The binder covered a patch of a Caloramator PAS domain S-box protein where the N-terminal helix lay beside a beta sheet. The patch was largely hydrophobic, with charged residues around its edges.

The target sequence: MIANMVLEKIIDKMQNAFAYHKVVYDDKNKPIDYEFIYVNNAFEELTGLKKQEVIGEKVTKIIPNIKESSLNWIEYYSKIAENESEGHIEQYFDIWDRWYKIDVFSPEKGYFATLFYDITDMKKQQNR

The starting binder, a 92-residue miniprotein: SKTQRDIEAAKEVIKVLEDNFGDQPAARKAVKLIKKAIKILEKVDKGEATEEDMAELQELLLEILEILVDNFPGQANVQKVIIRIFLRRNPH

A model of the two together, with the target as the first chain:
């Protein structure tokens, strides 16, 4: 328990946003959502979403129009969680008009972790 | 085995540090500490580790993680290692 508080302090020193999630399934075992289990300080700073507002909540409640995004985020992450695999993408998130560089991996079937940071300024320079 | 997976993961961290940051004193210090941790993990795998060995391993882990986060806070390949350790010790 004390060691866990030390590890949380280390996680909060990381510069990139970290979020840990559980996939949510409907009655037919179709992935329809994901839930926030843990986020770090960098996640709060990057997204403006606060820990106490997101922990235990579903992404469709937190970001109500997420299913209207150009990438089907729920489908993408749930495939990684089901296969216990990894992904690395640079992706435009049109809802916030930002580019993110995202590392995603699954430490346990049905769960996934994301590590991401904002690369919008880099993308603007590449287009110029 | 679980211990052998930990040894292989530790060796992969050494490779990342040497390949990307091998000229930096912080990376060299981290590599040295990881090598010490591997020696203890080899004792664990053989069933020869003492309680003192396990206490030293825990101290090495925390020192390694602090060096990594303090010196490479924006490096995704290092941060993923930190996250995997965090989630392994805090499963849900």
């Amino acid at each position: 328990m004390i060691a866990n508080m030390v590890l949380e302090k280390i996680i909060d020193k990381m510069q990139n946003a970290f979020a840990y999630h559980k996939v949510v399934y409907d009655d037919k075992n179709k992935p329809i959502d994901y839930e926030f289990i843990y986020v770090n300080n960098a996640f709060e700073e990057l997204t403006g979403l606060k820990k106490q507002e997101v922990i235990g909540e579903k992404v469709t409640k937190i970001i109500p129009n997420i299913k209207e995004s150009s990438l089907n985020w729920i489908e993408y992450y749930s495939k990684i969680a089901e296969n216990e695999s990894e992904g690395h993408i640079e992706q435009y998130f049109d809802i916030w008009d930002r580019w993110y560089k995202i590392d995603v991996f699954s430490p346990e079937k049905g769960y996934f972790a994301t590590l991401f940071y904002d690369i919008t300024d880099m993308k603007k320079q590449q287009n110029r | 085995s679980k211990t052998q997976r930990d040894i292989e993961a530790a060796k992969e961290v050494i490779k990342v540090l040497e390949d990307n940051f091998g000229d930096q004193p912080a990376a060299r210090k981290a590599v040295k500490l990881i090598k010490k941790a591997i020696k203890i993990l080899e004792k664990v795998d053989k069933g020869e580790a003492t309680e003192e060995d396990m206490a030293e391993l825990q101290e090495l882990l925390l020192e390694i993680l602090e060096i990594l986060v303090d010196n490479f806070p924006g490096q995704a390949n290092v941060q993923k290692v930190i996250i995997r350790i965090f989630l392994r010790r805090n499963p849900h």

All structures and binding outcomes here are computational predictions, computed by a model rather than measured. The binder's third helix lay along the target's Val6, Ile10 and Lys13, while its fourth reached Met14, Phe18 and Phe105. Mutated residues are always the binder's, and the partners they touch are the target's. Each trial was compared with the working design, the best so far, which began as the starting binder.

## Trial 1: Pro73 and Arg84

Threonine went in place of Pro73, which lay against Gln15 with a backbone hydrogen bond, and aspartate in place of Arg84, which paired with the target's Glu86 and touched Phe105. The variant ranked far worse, with no reliable pose. Aspartate may have repelled that glutamate, though the loop mutation could also have contributed.

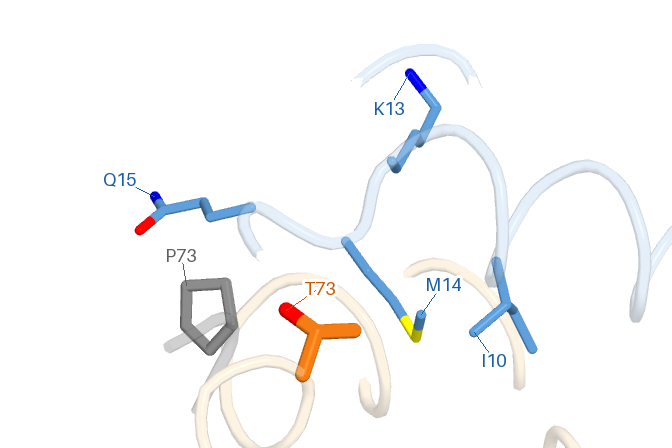
Threonine in place of Pro73 near Lys13, Met14 and Gln15, with old side chains gray, new ones orange and target residues blue. Throughout, dashed lines are the polar contacts of just the one model drawn; the description keeps to bonds found in a majority of the models.

## Trial 2: Val69 and Pro73

This trial put glutamine in place of Val69, which rested on Ile10, Lys13 and Met14, and valine in place of Pro73, beside Gln15. Predicted affinity was lower. Both new residues only grazed the target, and the binder's Asp70 lost its salt bridge to Lys13, suggesting a looser fit along the helix.

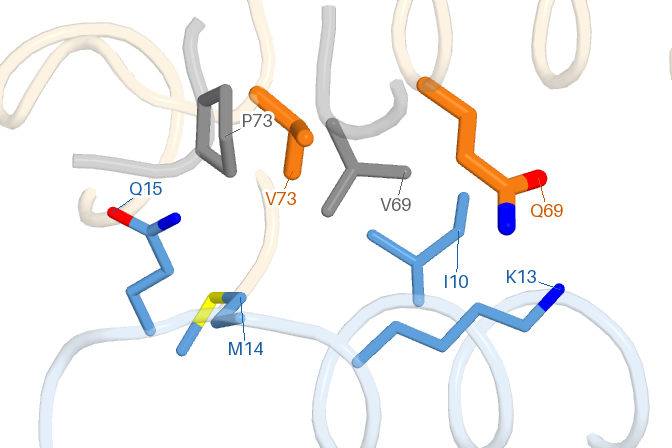
Glutamine at 69 and valine at 73, near Ile10, Lys13, Met14 and Gln15.

## Trial 3: Asp70, Pro73 and Ile83

Glutamate went in place of Asp70, the partner of Lys13; valine in place of Pro73, beside Gln15; and arginine in place of Ile83, which sat among Met14, Phe18, Phe105 and Leu115. The calculation strongly disfavored the set and could not place it confidently. Burying a charge among those nonpolar residues was a plausible cause.

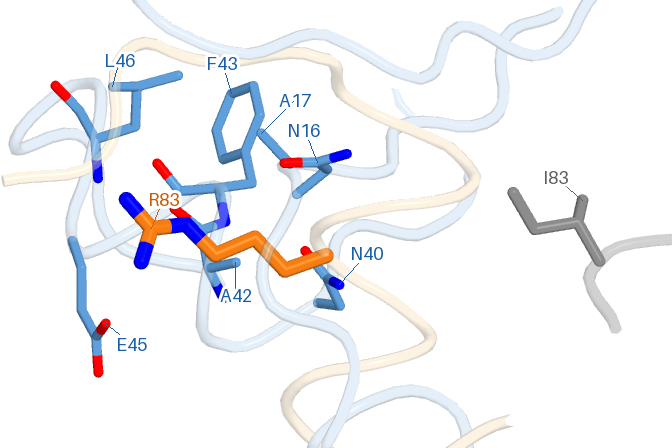
Arginine in place of Ile83, overlaid on the earlier pose near Asn16, Ala17 and Phe43.

## Trial 4: Val69 and Gln79

The mutations were isoleucine in place of Val69, on Ile10, Lys13 and Met14, and lysine in place of Gln79, which touched Met14, Asn16 and Leu115 and hydrogen-bonded to the Asn16 backbone. The pair ranked far better and became the working design.

Ile69 kept the same partners, while Lys79 lay on Met14 and hydrogen-bonded to Asn16. The pose shifted: the binder's Lys2 paired with the target's Glu84, and the binder's Leu62 reached Leu7 and Ile10, although Pro73 lost its backbone bond. This reseating may explain the gain, which neither mutation could claim alone.

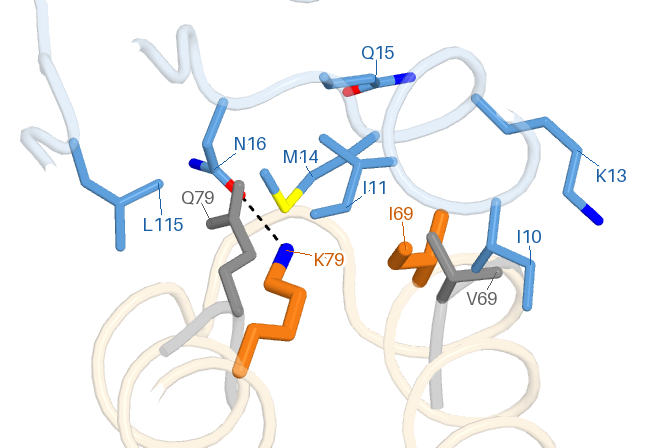
Isoleucine at 69 and lysine at 79, near Ile10, Met14 and Asn16.

## Trial 5: Pro73 and Lys80

Glutamate went in place of Pro73, now only brushing Gln15 and Asn16, and glutamine in place of Lys80, which paired with the target's Glu86 and touched Phe105 and Leu115. By the model, binding was much less likely. Glu73 hydrogen-bonded to Gln15 and Asn16, but Gln80 kept only Phe105 and the pose moved. The lost charge pairing may have outweighed the new bonds.

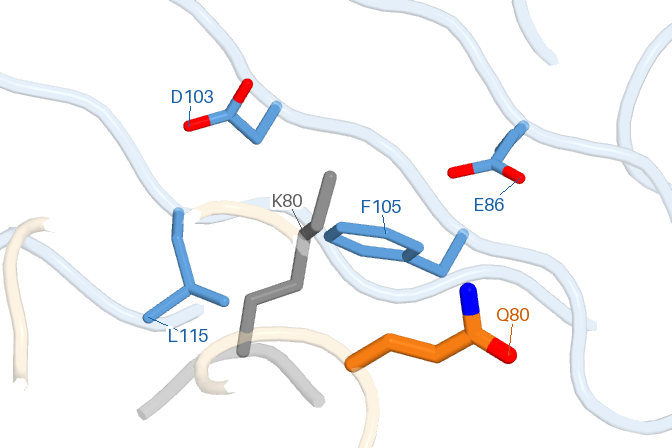
Glutamine in place of Lys80, near Glu86, Asp103 and Phe105.

## Trial 6: Lys80 and Arg88

Here aspartate stood in place of Lys80, the partner of the target's Glu86, and glutamine in place of Arg88, which grazed the target's Glu84 and Pro107. The result ranked worse. Gln88 settled on Pro107, but Asp80 sat close to Asp103, probably trading attraction for repulsion.

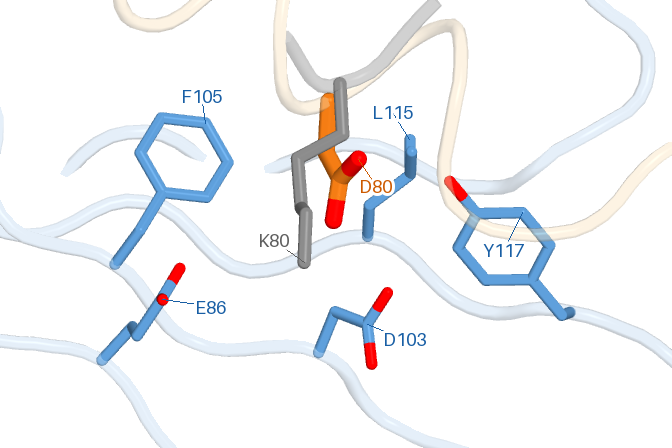
Aspartate in place of Lys80, near Glu86, Asp103 and Phe105.

## Trial 7: Arg84, Arg88 and Asn90

Isoleucine went in place of Arg84, which contacted the target's Glu86 and Phe105. With it came lysine in place of Arg88, lightly touching Pro107, and serine in place of Asn90, lightly touching Asn4. Predicted affinity was far lower, and the pose was uncertain. Only Arg84 had held firm contacts, making its loss the likeliest cause.

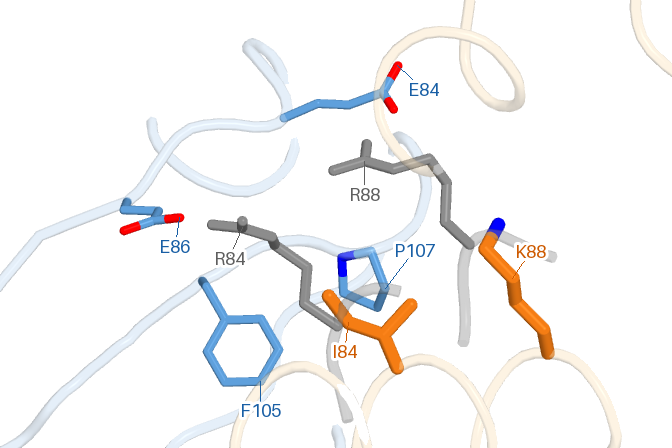
Isoleucine at 84 and lysine at 88, near the target's Glu84, Glu86 and Pro107.

## Trial 8: Leu65, Arg84 and Arg88

This variant had isoleucine in place of Leu65, on Ile10; asparagine in place of Arg84, paired with the target's Glu86; and methionine in place of Arg88, near Pro107. It was strongly disfavored by the calculation, with no dependable pose. Asparagine, though polar, lacked the charge and reach that presumably suited the glutamate.

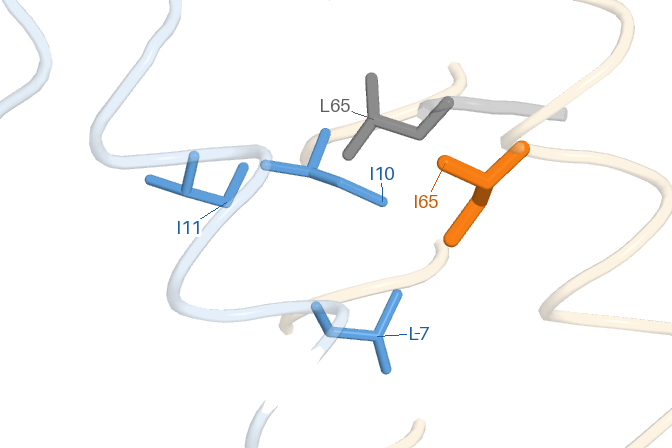
Isoleucine in place of Leu65, near Leu7, Ile10 and Ile11.

## Trial 9: Gln58, Glu66 and Phe86

Leucine went in place of Gln58, which had no lasting contact; valine in place of Glu66, which touched Ile10 and paired with Lys13; and methionine in place of Phe86, on Asn4 and Leu7. The combination ranked far worse. Leu58 reached Ala3, but Val66 kept only Ile10 and Met86 only Leu7. The added contact apparently could not repay a lost salt bridge and aromatic ring.

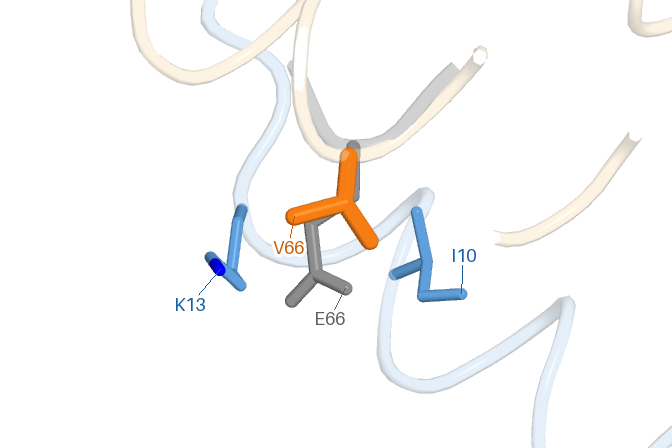
Valine in place of Glu66, near Ile10 and Lys13.

## Trial 10: Glu66, Lys80 and Leu87

The mutations were aspartate in place of Glu66, paired with Lys13; isoleucine in place of Lys80, paired with the target's Glu86; and phenylalanine in place of Leu87, on Leu7, Tyr20 and Pro107. The model rated this variant much less likely to bind. Asp66 kept its salt bridge, and Phe87 added Phe18 and Phe105. Ile80, however, lay against Asp103 without balancing its charge, which may have cost more than the ring gained.

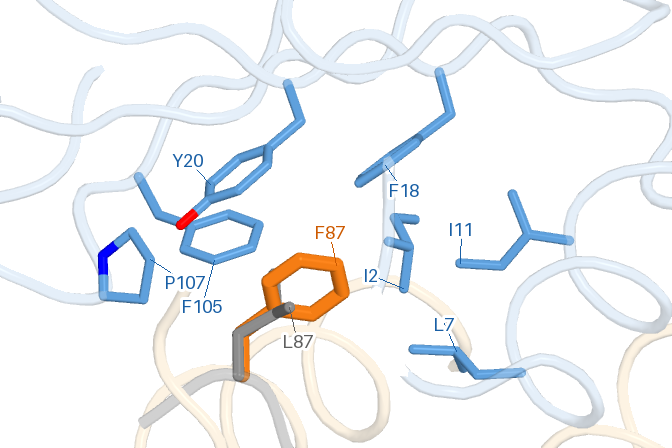
Phenylalanine in place of Leu87, near Phe18, Tyr20, Phe105 and Pro107.

## Trial 11: Ile69 and Arg88

Threonine went in place of Ile69, on Ile10, Lys13 and Met14, and lysine in place of Arg88, at the fringe near Pro107. Predicted affinity was essentially unchanged, and the working design stayed. Thr69 kept the same partners and Lys88 only brushed Pro107. A compact, branched side chain seemed sufficient at 69.

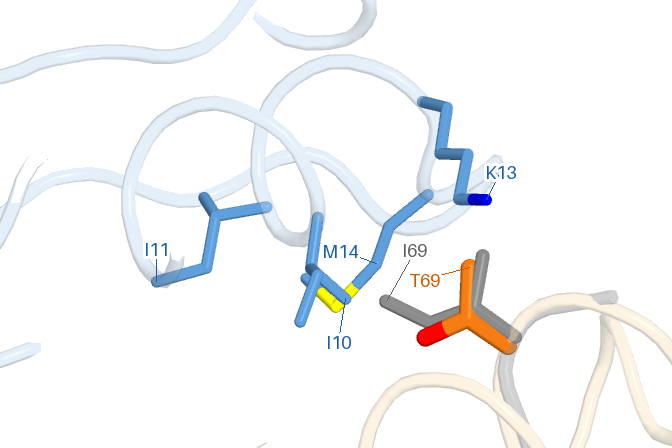
Threonine in place of Ile69, near Ile10, Lys13 and Met14.

## Trial 12: Lys2, Leu65 and Leu87

This trial put tyrosine in place of Lys2, paired with the target's Glu84; alanine in place of Leu65, on Ile10; and threonine in place of Leu87, on Leu7, Tyr20 and Pro107. It ranked far worse. In a shifted pose, Tyr2 hydrogen-bonded to Glu108 and Ala65 still met Ile10, but Thr87 lost Leu7. The smaller side chains probably covered the hydrophobic surface less well.

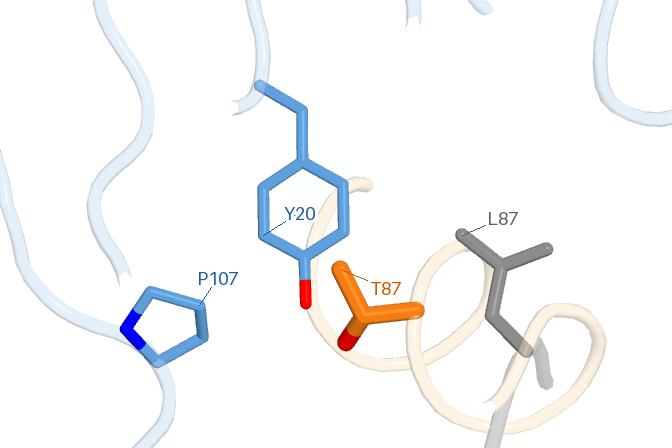
Threonine in place of Leu87 near Tyr20 and Pro107, with the old binder overlaid on the new pose.

## Trial 13: Val16, Ile69 and His92

Phenylalanine went in place of Val16, which had no regular target contact; valine in place of Ile69, on Ile10, Lys13 and Met14; and asparagine in place of His92, which touched Tyr111 and made a backbone hydrogen bond to Glu108. The calculation favored this variant, which became the working design.

Asn92 kept those contacts and added a hydrogen bond to Tyr20, while the binder's Arg88 paired with the target's Glu84. Val69 kept the same partners, and Phe16 made no steady contact. The new polar links may have helped, though no mutation was isolated. Lys79 carried forward, and the return to valine suggested that isoleucine had not been essential.

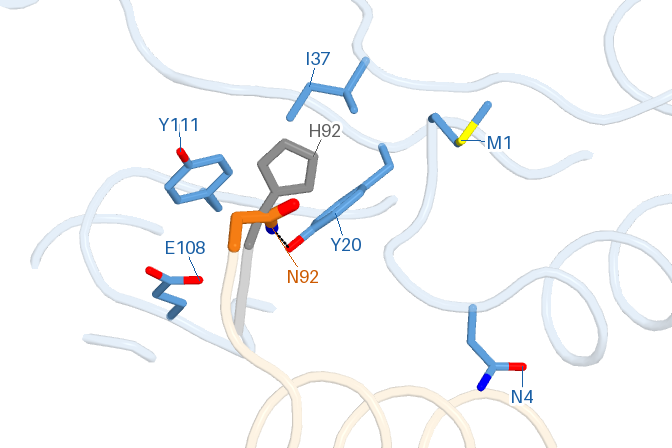
Asparagine in place of His92, near Tyr20, Glu108 and Tyr111.

## Trial 14: Lys80 and Arg88

Proline went in place of Lys80, now paired with the target's Glu86 and Asp103, and glutamine in place of Arg88, paired with the target's Glu84. Predicted affinity was lower. Pro80 touched Asp103, Phe105 and Leu115, and Gln88 touched Pro107, but the salt bridges vanished, as did the hydrogen bonds of the binder's Asn92. Packing alone seemed a poor substitute.

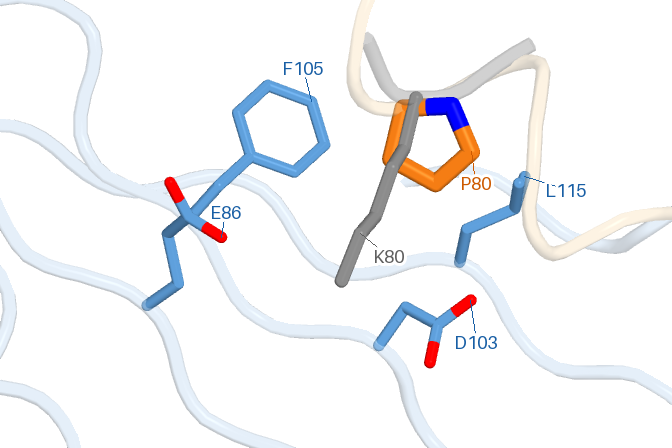
Proline in place of Lys80, near Glu86, Asp103 and Phe105.

## Trial 15: Arg84, Leu87 and Arg88

The variant carried tryptophan in place of Arg84, paired with the target's Glu86; methionine in place of Leu87, on Tyr20 and Pro107; and lysine in place of Arg88, paired with the target's Glu84. It ranked far worse and could not be placed reliably. Lysine had been tolerated at 88 earlier, so suspicion fell mainly on the bulky, uncharged tryptophan.

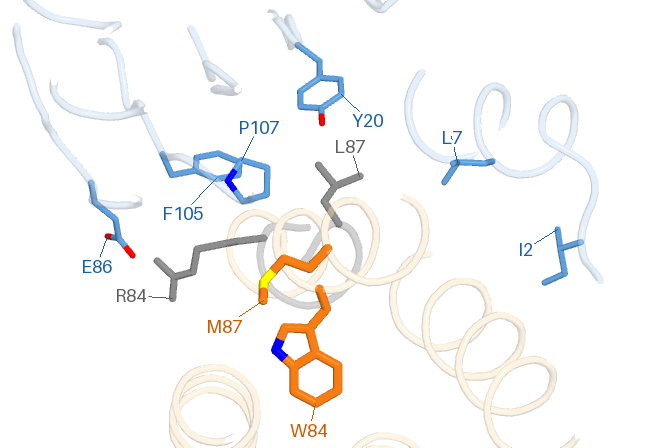
Methionine at 87 and tryptophan at 84, near Tyr20, Glu86, Phe105 and Pro107.

## Trial 16: Arg5, Leu62 and Gly74

Glycine went in place of Arg5, which grazed the target's Glu84; arginine in place of Leu62, on Val6, Leu7 and Ile10; and asparagine in place of Gly74, which grazed Asn16. Binding was much less likely by the model, and no clear pose emerged. Arginine probably suited that nonpolar patch poorly, and glycine may have weakened the binder's first helix.

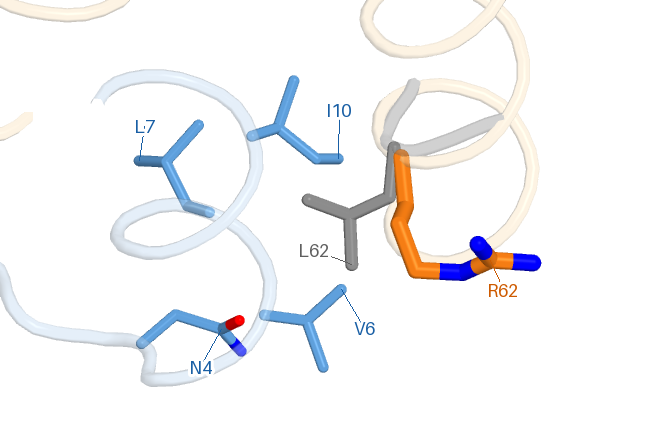
Arginine in place of Leu62, overlaid on the earlier pose near Val6, Leu7 and Ile10.

## Trial 17: Pro73, Ile83 and Arg88

This trial put tyrosine in place of Pro73, on Gln15; tyrosine in place of Ile83, among Met14, Phe18 and Phe105; and tryptophan in place of Arg88, paired with the target's Glu84. The calculation strongly disfavored it and left the pose unresolved. The large rings may have crowded the interface, particularly at 83.

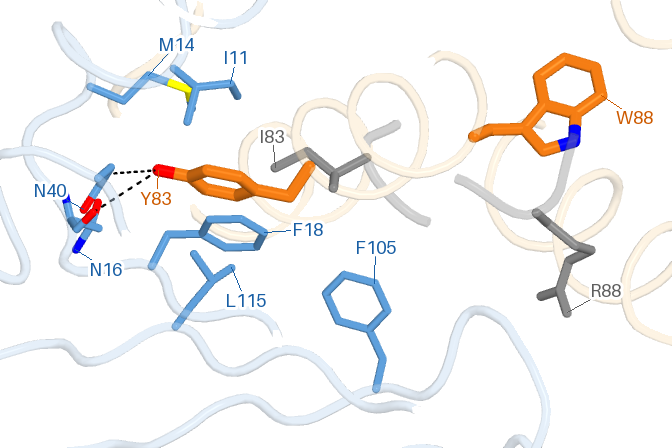
Tyrosine at 83 and tryptophan at 88, with Met14, Phe18 and Phe105.

## Trial 18: Glu66 and Arg84

Glutamine went in place of Glu66, the partner of Lys13, and methionine in place of Arg84, the partner of the target's Glu86. Predicted affinity was far lower, with no trustworthy pose. Both mutations roughly preserved length while removing charge, which pointed to one or both salt bridges mattering.

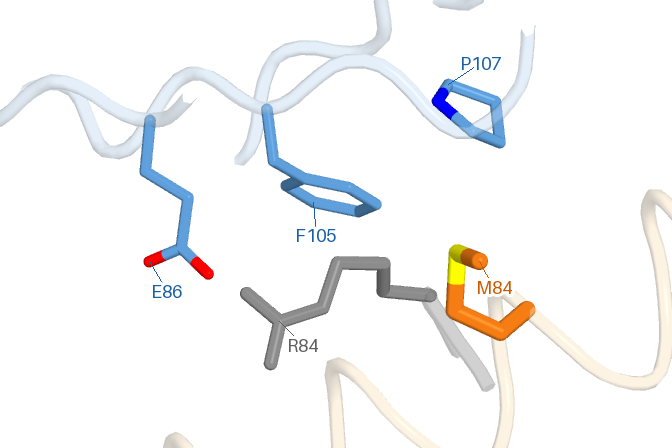
Methionine in place of Arg84, near Glu86, Phe105 and Pro107.

## Trial 19: Leu62, Arg84 and Leu87

The mutations were asparagine in place of Leu62, on Val6, Leu7 and Ile10; glycine in place of Arg84, paired with the target's Glu86; and tyrosine in place of Leu87, on Tyr20 and Pro107. The set ranked far worse. Tyr87 added Leu7, but Asn62 kept only Val6, Gly84 lost the salt bridge, and the binder's Asn92 lost its hydrogen bonds. Both ends of the interface probably loosened.

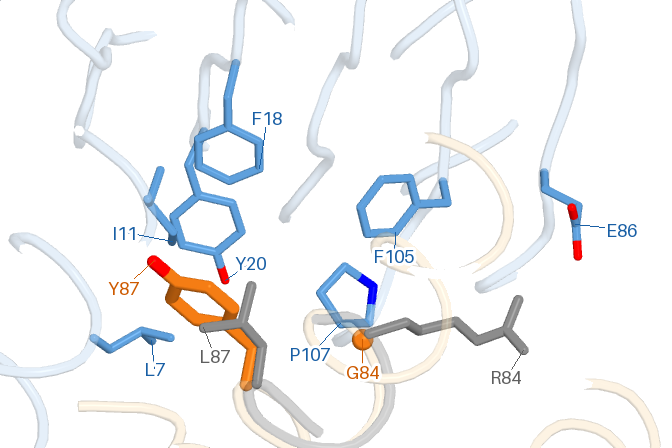
Tyrosine at 87 and glycine at 84, near Leu7, Tyr20, Glu86 and Pro107.

## What the predictions favored

The best design came from trial 13 and ranked far better than the start, with a confidently predicted interface. It carried phenylalanine in place of Val16, lysine in place of Gln79 and asparagine in place of His92.

Its sequence: SKTQRDIEAAKEVIKFLEDNFGDQPAARKAVKLIKKAIKILEKVDKGEATEEDMAELQELLLEILEILVDNFPGQANVKKVIIRIFLRRNPN

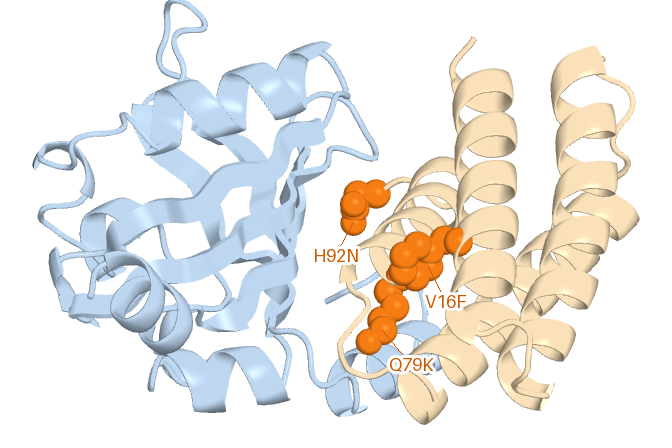
The final complex, with the target pale blue, the binder pale orange and side chains differing from the start as orange spheres.

Since mutations always came in groups, the preferences at single positions remained inferences. The predictions favored an aliphatic core on the binder: Leu62 and Leu65 along the target's helix, a compact branched residue at 69, Ile83 among Met14, Phe18 and Phe105, and Leu87 on Tyr20 and Pro107. The binder's Phe86 covered Leu7, and its Pro73 lay against Gln15.

Around that core they favored complementary charges. The binder's Glu66 and Asp70 faced the target's Lys13, while its Lys80 and Arg84 met the acidic patch formed by the target's Glu86 and Asp103. Its Lys2 and Arg88 paired with the target's Glu84, and its Lys79 and Asn92 hydrogen-bonded to Asn16 and Tyr20.

The changes to avoid, by these predictions, were removing the positive charge at binder positions 80 or 84, neutralizing 66, replacing Pro73, putting polar or charged residues at 62 or 83, and placing large rings at 83 or 87, even where they added contacts.